Student: The target is RNA polymerase factor sigma C from Lottiidibacillus patelloidae.

Target sequence: MVKNRDSLYLERAYEEQRFTVLLDEYGEKLTRLAYTYVKDWGKAEDIVQDTFISFYEKQHQFRGECSLKNWLFKLTINRCKDYLKSSAYKRLIFGTILEKWIPTTNTSPELKLITKNEYEQLATHIMNLPIKYRECIIFYYQEELSIAEMSQMLQEKESTIKTRLHRAREMLKKEMVAEERDSNG

Starting binder: SLEKEREEVLKQVEEIVKEVEENPNPDPELLKEVKQFLFLVFIKLVKGGSSDEEFDRFDKAYDRLKKL

Here is the predicted structure of the unmutated complex.
Amino acid sequence: MVKNRDSLYLERAYEEQRFTVLLDEYGEKLTRLAYTYVKDWGKAEDIVQDTFISFYEKQHQFRGECSLKNWLFKLTINRCKDYLKSSAYKRLIFGTILEKWIPTTNTSPELKLITKNEYEQLATHIMNLPIKYRECIIFYYQEELSIAEMSQMLQEKESTIKTRLHRAREMLKKEMVAEERDSNG
Amino acid sequence: SLEKEREEVLKQVEEIVKEVEENPNPDPELLKEVKQFLFLVFIKLVKGGSSDEEFDRFDKAYDRLKKL
Repeated sequence: MVKNRDSLYLERAYEEQRFTVLLDEYGEKLTRLAYTYVKDWGKAEDIVQDTFISFYEKQHQFRGECSLKNWLFKLTINRCKDYLKSSAYKRLIFGTILEKWIPTTNTSPELKLITKNEYEQLATHIMNLPIKYRECIIFYYQEELSIAEMSQMLQEKESTIKTRLHRAREMLKKEMVAEERDSNG
Repeated sequence: SLEKEREEVLKQVEEIVKEVEENPNPDPELLKEVKQFLFLVFIKLVKGGSSDEEFDRFDKAYDRLKKL
């Protein structure tokens, strides 16, 4: 049985409809993810747009070896890393990641101030980590990926992911202890 | 002592995750709030100089929560 042109058009229509659903479902999440790397919403949106264009062009190469979500995240992460390597951008946009992590509930002003300061300290030190450690902290604690999911998405052994998480925590501990001593003195 | 305080916090984390696991109808927004609270606990463990074993306990509880 030879497929006719009507079958080819139906396959194209199905692919385009699936592509639109993925855009609607993941667009905002990928943009927020890209923002944690590039710290610029306009640039994050450009990167995500380029990611979906690349996905559309390469979708026939996807073999289903990992979830479609993890593949889209991998494409977005790679584009962000390429951008950061090519531009030498050292944008320390304090606070945008913090605003997502600091609760917006009506707590006492004194408690909000203490909690906000702790979030600000940690966010600063996370933003100063080398990218490979920073991404592990963000994926594991903010994006809620399992070690196995991170291993698949980053194409690293689980033991490597665990080691990077450990080192990231040690680097954060060292910086936060030193900062408290300075503020006391 | 700080070691006793960290042990009590880790027990509370494990209890919270167990309670959420036992809920047959978890609210996705409540799950999100619990995960945000556990991240605050993570901050306190980092500042408190917690051991690798204490972080492993926290991470195991957090992994269980992620699967919900």

Every structure and effect here comes from a computer prediction, and none has been confirmed by experiment.

What does I43S/K47E/K66E do to the binder?

Tutor: It ranks lower, with no reliable placement on the target. In the starting design, I43 rests against the target's Y119 and L122, K47 forms salt bridges with its E118 and E180, and K66 lies against its E144. Shrinking a hydrophobic side chain and putting negative charges beside glutamates could each hurt.

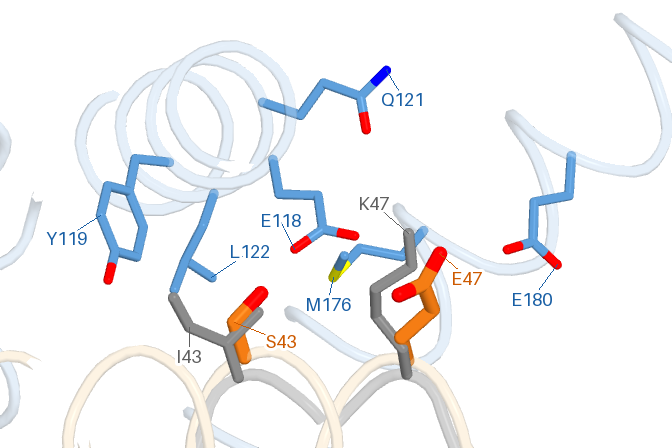
Binder replacements K47E and I43S near E118, Y119, L122 and E180, with old side chains gray, new ones orange and target residues blue. Each close-up shows one of several predicted models, with close polar atoms joined by dashes; the discussion ignores those that don't recur across predictions.

Student: How about K35E/K47M?

Tutor: This mutant comes out behind, and its position is uncertain. Both lysines form salt bridges, K35 with the target's E144, so losing those charge pairs is a plausible cause.

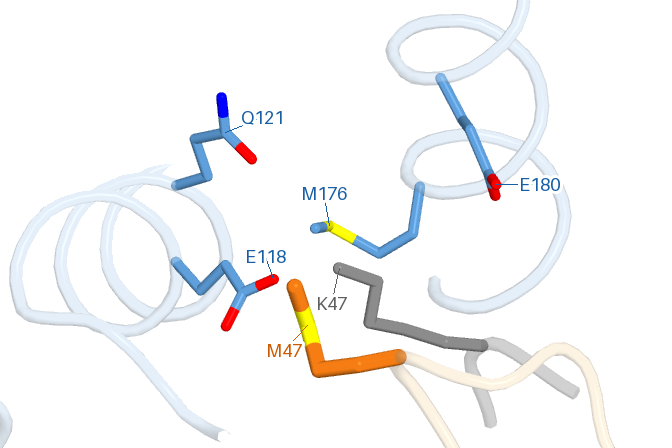
K47M with the target's E118, Q121, M176 and E180.

Student: And Q36E/K44A/D52E?

Tutor: It is predicted to be harmless, but no gain. E36 picks up hydrogen bonds to the target's T104 and T105, while position 52 trades a hydrogen bond with the target's H166 for simple contact. K44 has no steady partner to lose. The starting design remains the baseline.

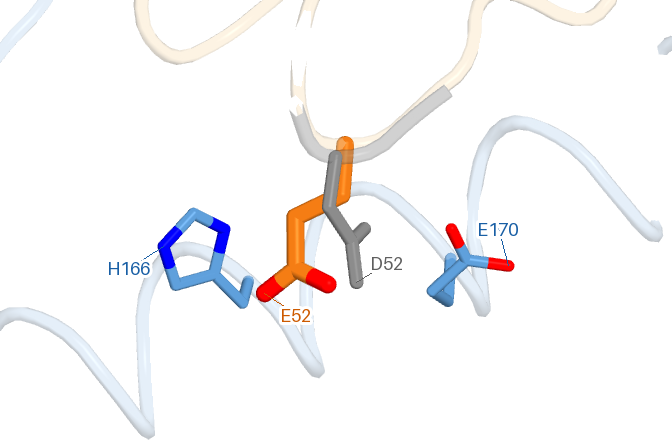
D52E beside the target's H166 and E170.

Student: What happens with Q12E/Y62F?

Tutor: The pair ranks higher and becomes the baseline. On the binder's third helix, F62 keeps the ring contacts with the target's Y140 and Y141 but gives up a hydrogen bond to the Y141 backbone, suggesting that the hydroxyl is dispensable. Position 12 stays off the interface. The contacts don't explain the gain.

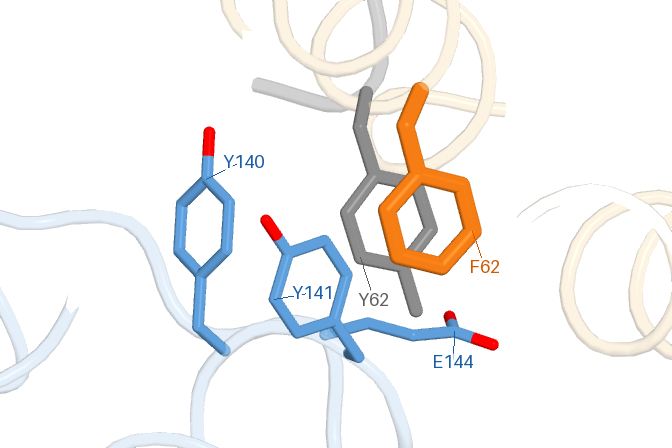
Y62F with the target's Y140, Y141 and E144.

Student: What does F39Y/D52E/D56Q do?

Tutor: It is expected to be a much stronger binder, and all three replacements are carried forward. On the second helix, F39 lies against the target's Y119 and Y141, whereas Y39 meets its W101 and hydrogen-bonds to the Y141 backbone. The longer E52 keeps the bond to the target's H166 and adds a salt bridge with its R169. Q56 has no lasting contact. The new polar links may explain the gain, though D52E also appeared in a neutral mutant.

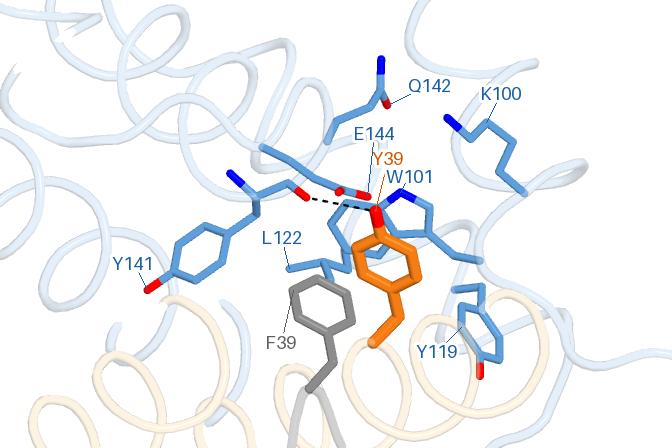
F39Y among target residues including W101, Y119 and Y141.

Student: What about K35Y/E52Q?

Tutor: That is predicted to be harmful. Y35 still touches the target's E144 and Q52 its H166, but the salt bridges to E144 and R169 disappear, as does the hydrogen bond to H166. Contact alone seems a poor substitute for complementary charge here.

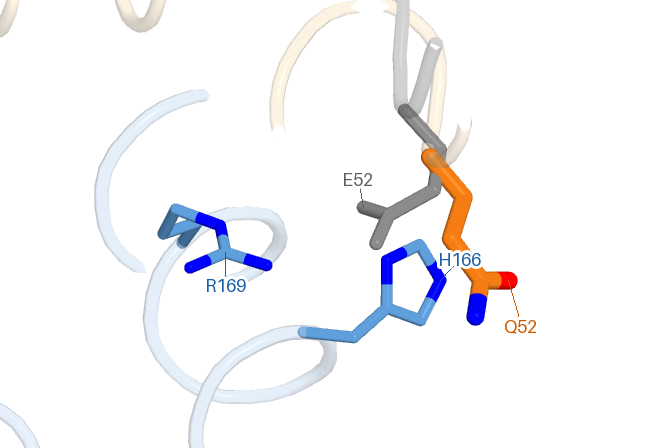
E52Q beside the target's H166 and R169.

Student: How does K47L/F55Y fare?

Tutor: It ranks below the baseline. L47 retains contact with the target's E118 and M176 but cannot form lysine's salt bridges. Y55 stays against the target's R169 and loses K173. The binder's Y39 also loses its hydrogen bond, so several small losses may add up.

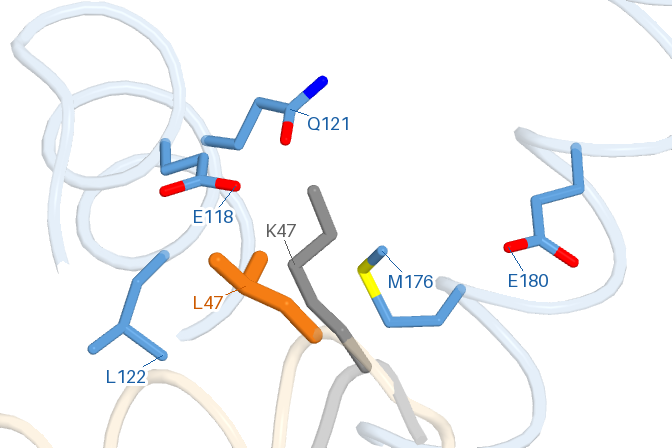
K47L near the target's E118, Q121, M176 and E180.

Student: And K47E/D59N?

Tutor: It falls far behind, without a dependable pose. In the baseline, D59 touches the target's Y140, hydrogen-bonds to its Y141 and pairs with its R169. Asparagine removes that charge, while E47 would face the target's acidic E118 and E180. Either could be responsible.

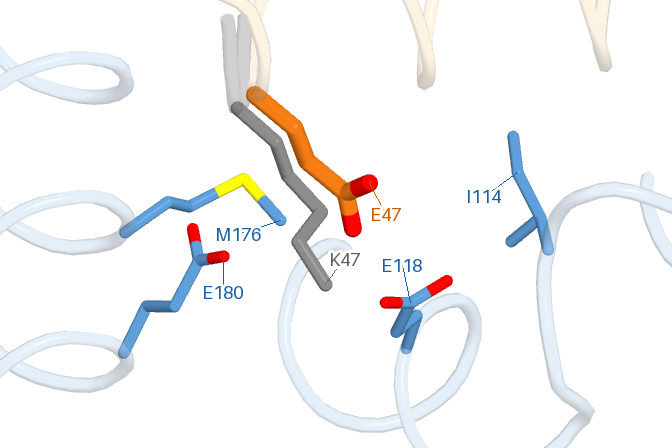
K47E with the target's I114, E118, M176 and E180.

Student: What is the effect of Y39F/F55R?

Tutor: The mutant ranks much lower and cannot be placed with confidence. F39 lacks the hydroxyl for bonding to the target's Y141 backbone, and arginine replaces a ring lying against the target's positive R169 and K173. Earlier designs dock with F39, so I suspect repulsion at 55 contributes.

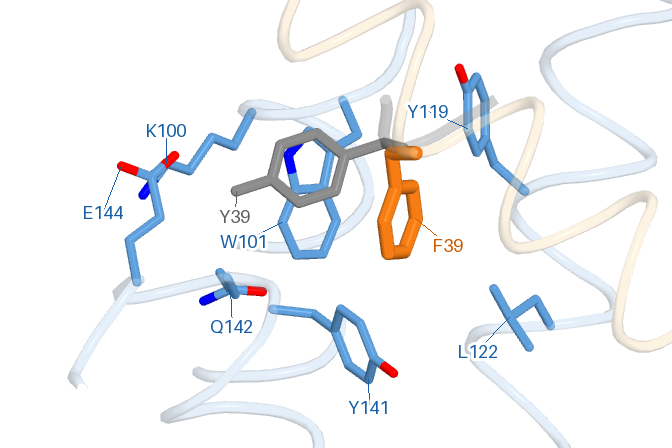
Y39F among target residues including W101, Y141 and Q142.

Student: What about E22A/D59S?

Tutor: It is predicted to be very harmful, and no convincing complex emerges. The binder's E22 has no regular target partner, which points toward position 59. Serine is short and uncharged, so it cannot reproduce the salt bridge to the target's R169. An indirect effect of E22A remains possible.

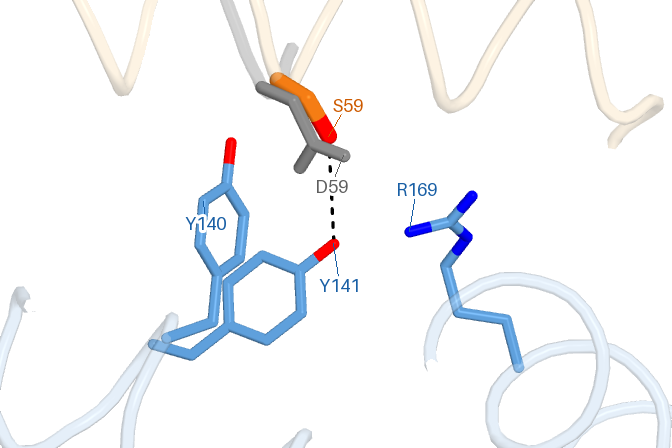
D59S with the target's Y140, Y141 and R169.

Student: How does I43L/G48L do?

Tutor: It comes out ahead and is the new baseline. The pose shifts, and position 43 keeps the target's Y119 while exchanging L122 for I114. The binder's Y39 leaves W101 to lie against the target's Y141 and Q142, hydrogen-bonding to Q142, and the binder's F42 gains I137. L48 makes no steady contact, though replacing glycine may stabilize the helix. Neither replacement can be credited alone.

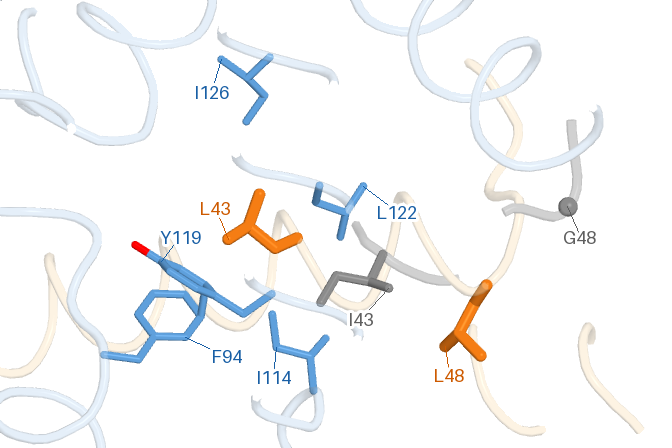
I43L and G48L with target residues including I114, Y119 and L122.

Student: And E5W/I16L/Q56F?

Tutor: That is expected to be a much weaker binder. None of these positions has a steady contact in the baseline. Now W5 reaches the target's W101 and L16 its I93, while F56 finds no partner. The pose moves, and the binder's F37 and K44 lose the target's L111 and I114, respectively. The new first-helix contacts may come at the expense of a better fit.

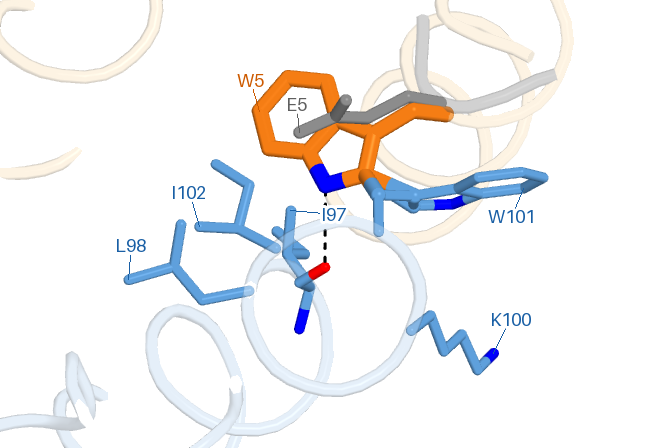
E5W near the target's I97, L98 and W101, with the old binder laid onto the new pose.

Student: What does E8K/Y39L/F42S do?

Tutor: It ranks far lower, with no trustworthy pose. E8 only grazes the target's E110, but F42 sits against its I137, Y141 and R169, and Y39 against its Y141 and Q142. Removing both rings probably hollows out the middle of the interface.

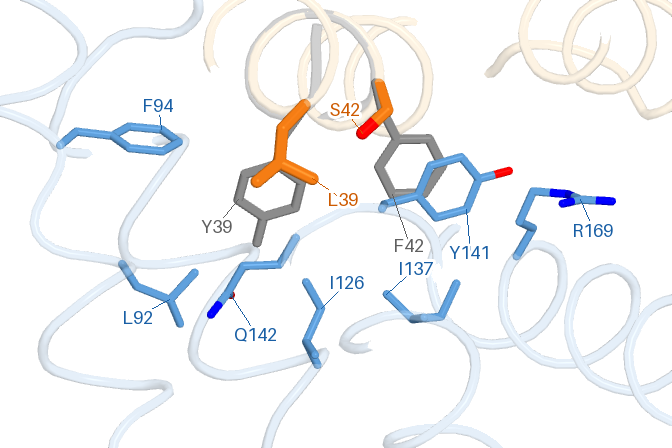
Y39L and F42S near the target's I137, Y141, Q142 and R169, with the mutant laid onto the earlier design's pose.

Student: How about E33W/Y39L?

Tutor: It comes out far behind. L39 still touches the target's Y141 and Q142 and adds W101, but the hydrogen bond to Q142 is gone. Position 33 leaves the target's W101 and merely brushes S108. Both mutants with L39 do badly, which is consistent with a preference for tyrosine, though neither isolates it.

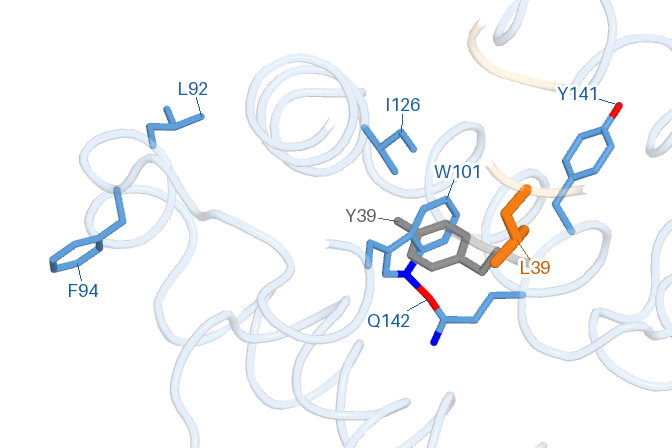
Y39L with target residues including W101, Y141 and Q142.

Student: And L40I/D59A?

Tutor: The prediction puts it far lower and leaves its placement unresolved. L40 nestles among the target's L98, L113 and Y119, where isoleucine would change the shape but stay hydrophobic. Alanine removes D59's hydrogen bond and salt bridge. Every mutant lacking D59 suffers badly, so that loss is the likelier cause.

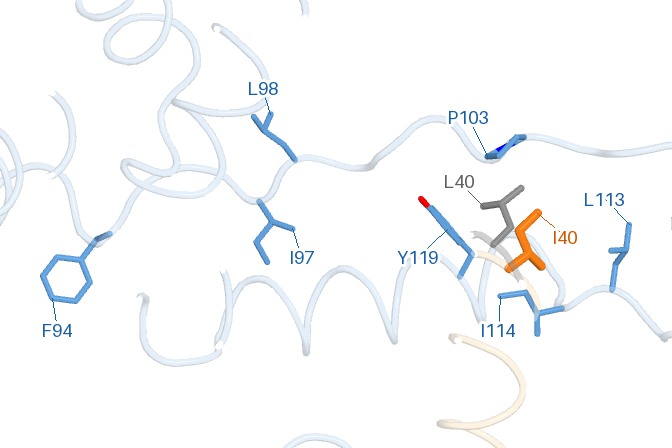
L40I among target residues including L98, L113 and Y119.

Student: What happens with L40V/D63E?

Tutor: It ranks about level, so the baseline stays. V40 keeps the target's L98 and swaps L113 and Y119 for W101 and I114. E63 preserves the hydrogen bond to the target's Y140. Both positions seem to tolerate these conservative replacements.

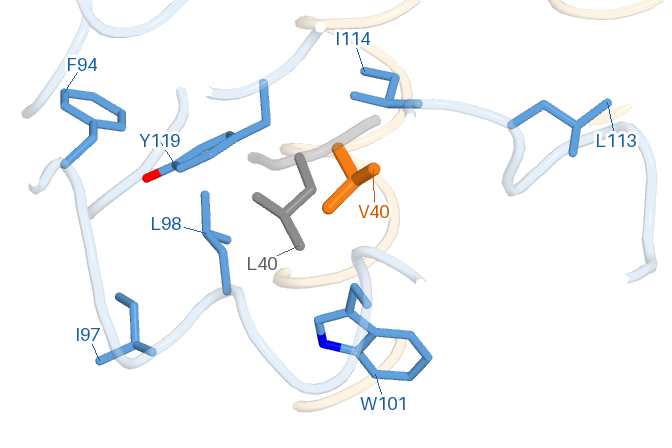
L40V among target residues including L98, W101, L113 and I114.

Student: Which design is best overall?

Tutor: The one carrying Q12E/F39Y/I43L/G48L/D52E/D56Q/Y62F. It ranks far above the start, and its predicted interface is confident.

Final binder: SLEKEREEVLKEVEEIVKEVEENPNPDPELLKEVKQFLYLVFLKLVKLGSSEEEFQRFDKAFDRLKKL

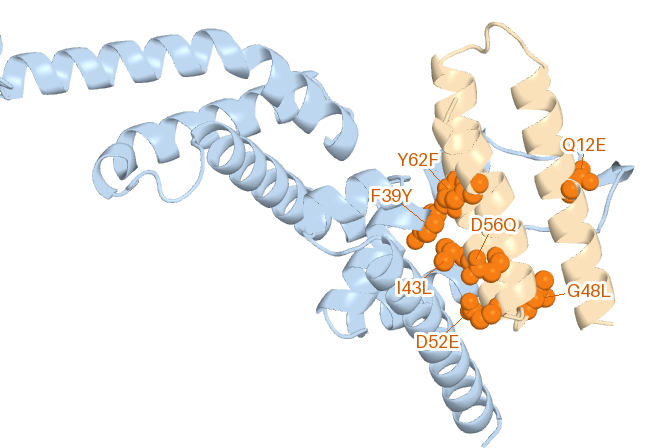
The whole final complex, with the target pale blue, the binder pale orange and side chains that differ from the start as orange spheres.

Student: So what does this target want from a binder?

Tutor: The predictions favor hydrophobic contacts from the second and third helices, bordered by complementary charges. The binder's F37, leucine or valine at 40, L43 and V46 cover the target's nonpolar surface, including L98, W101, I114, Y119 and L122. Aromatic rings at binder positions 39, 42, 58 and 62 gather around the target's Y141, with a hydrogen-bonding tyrosine favored at 39 and phenylalanine sufficient at 62.

They also favor binder acids E52 and D59 facing the target's R169, with F55 alongside, and either acid at 63 for the target's Y140. Lysines suit binder positions 35 and 66 near the target's E144, and 47 near its E118.

The changes to avoid appear to be neutralizing or reversing those charges, shrinking the central rings, placing arginine at 55, and adding bulk to the first helix that may shift the pose. Since the replacements all come in groups, each single-position preference remains an inference.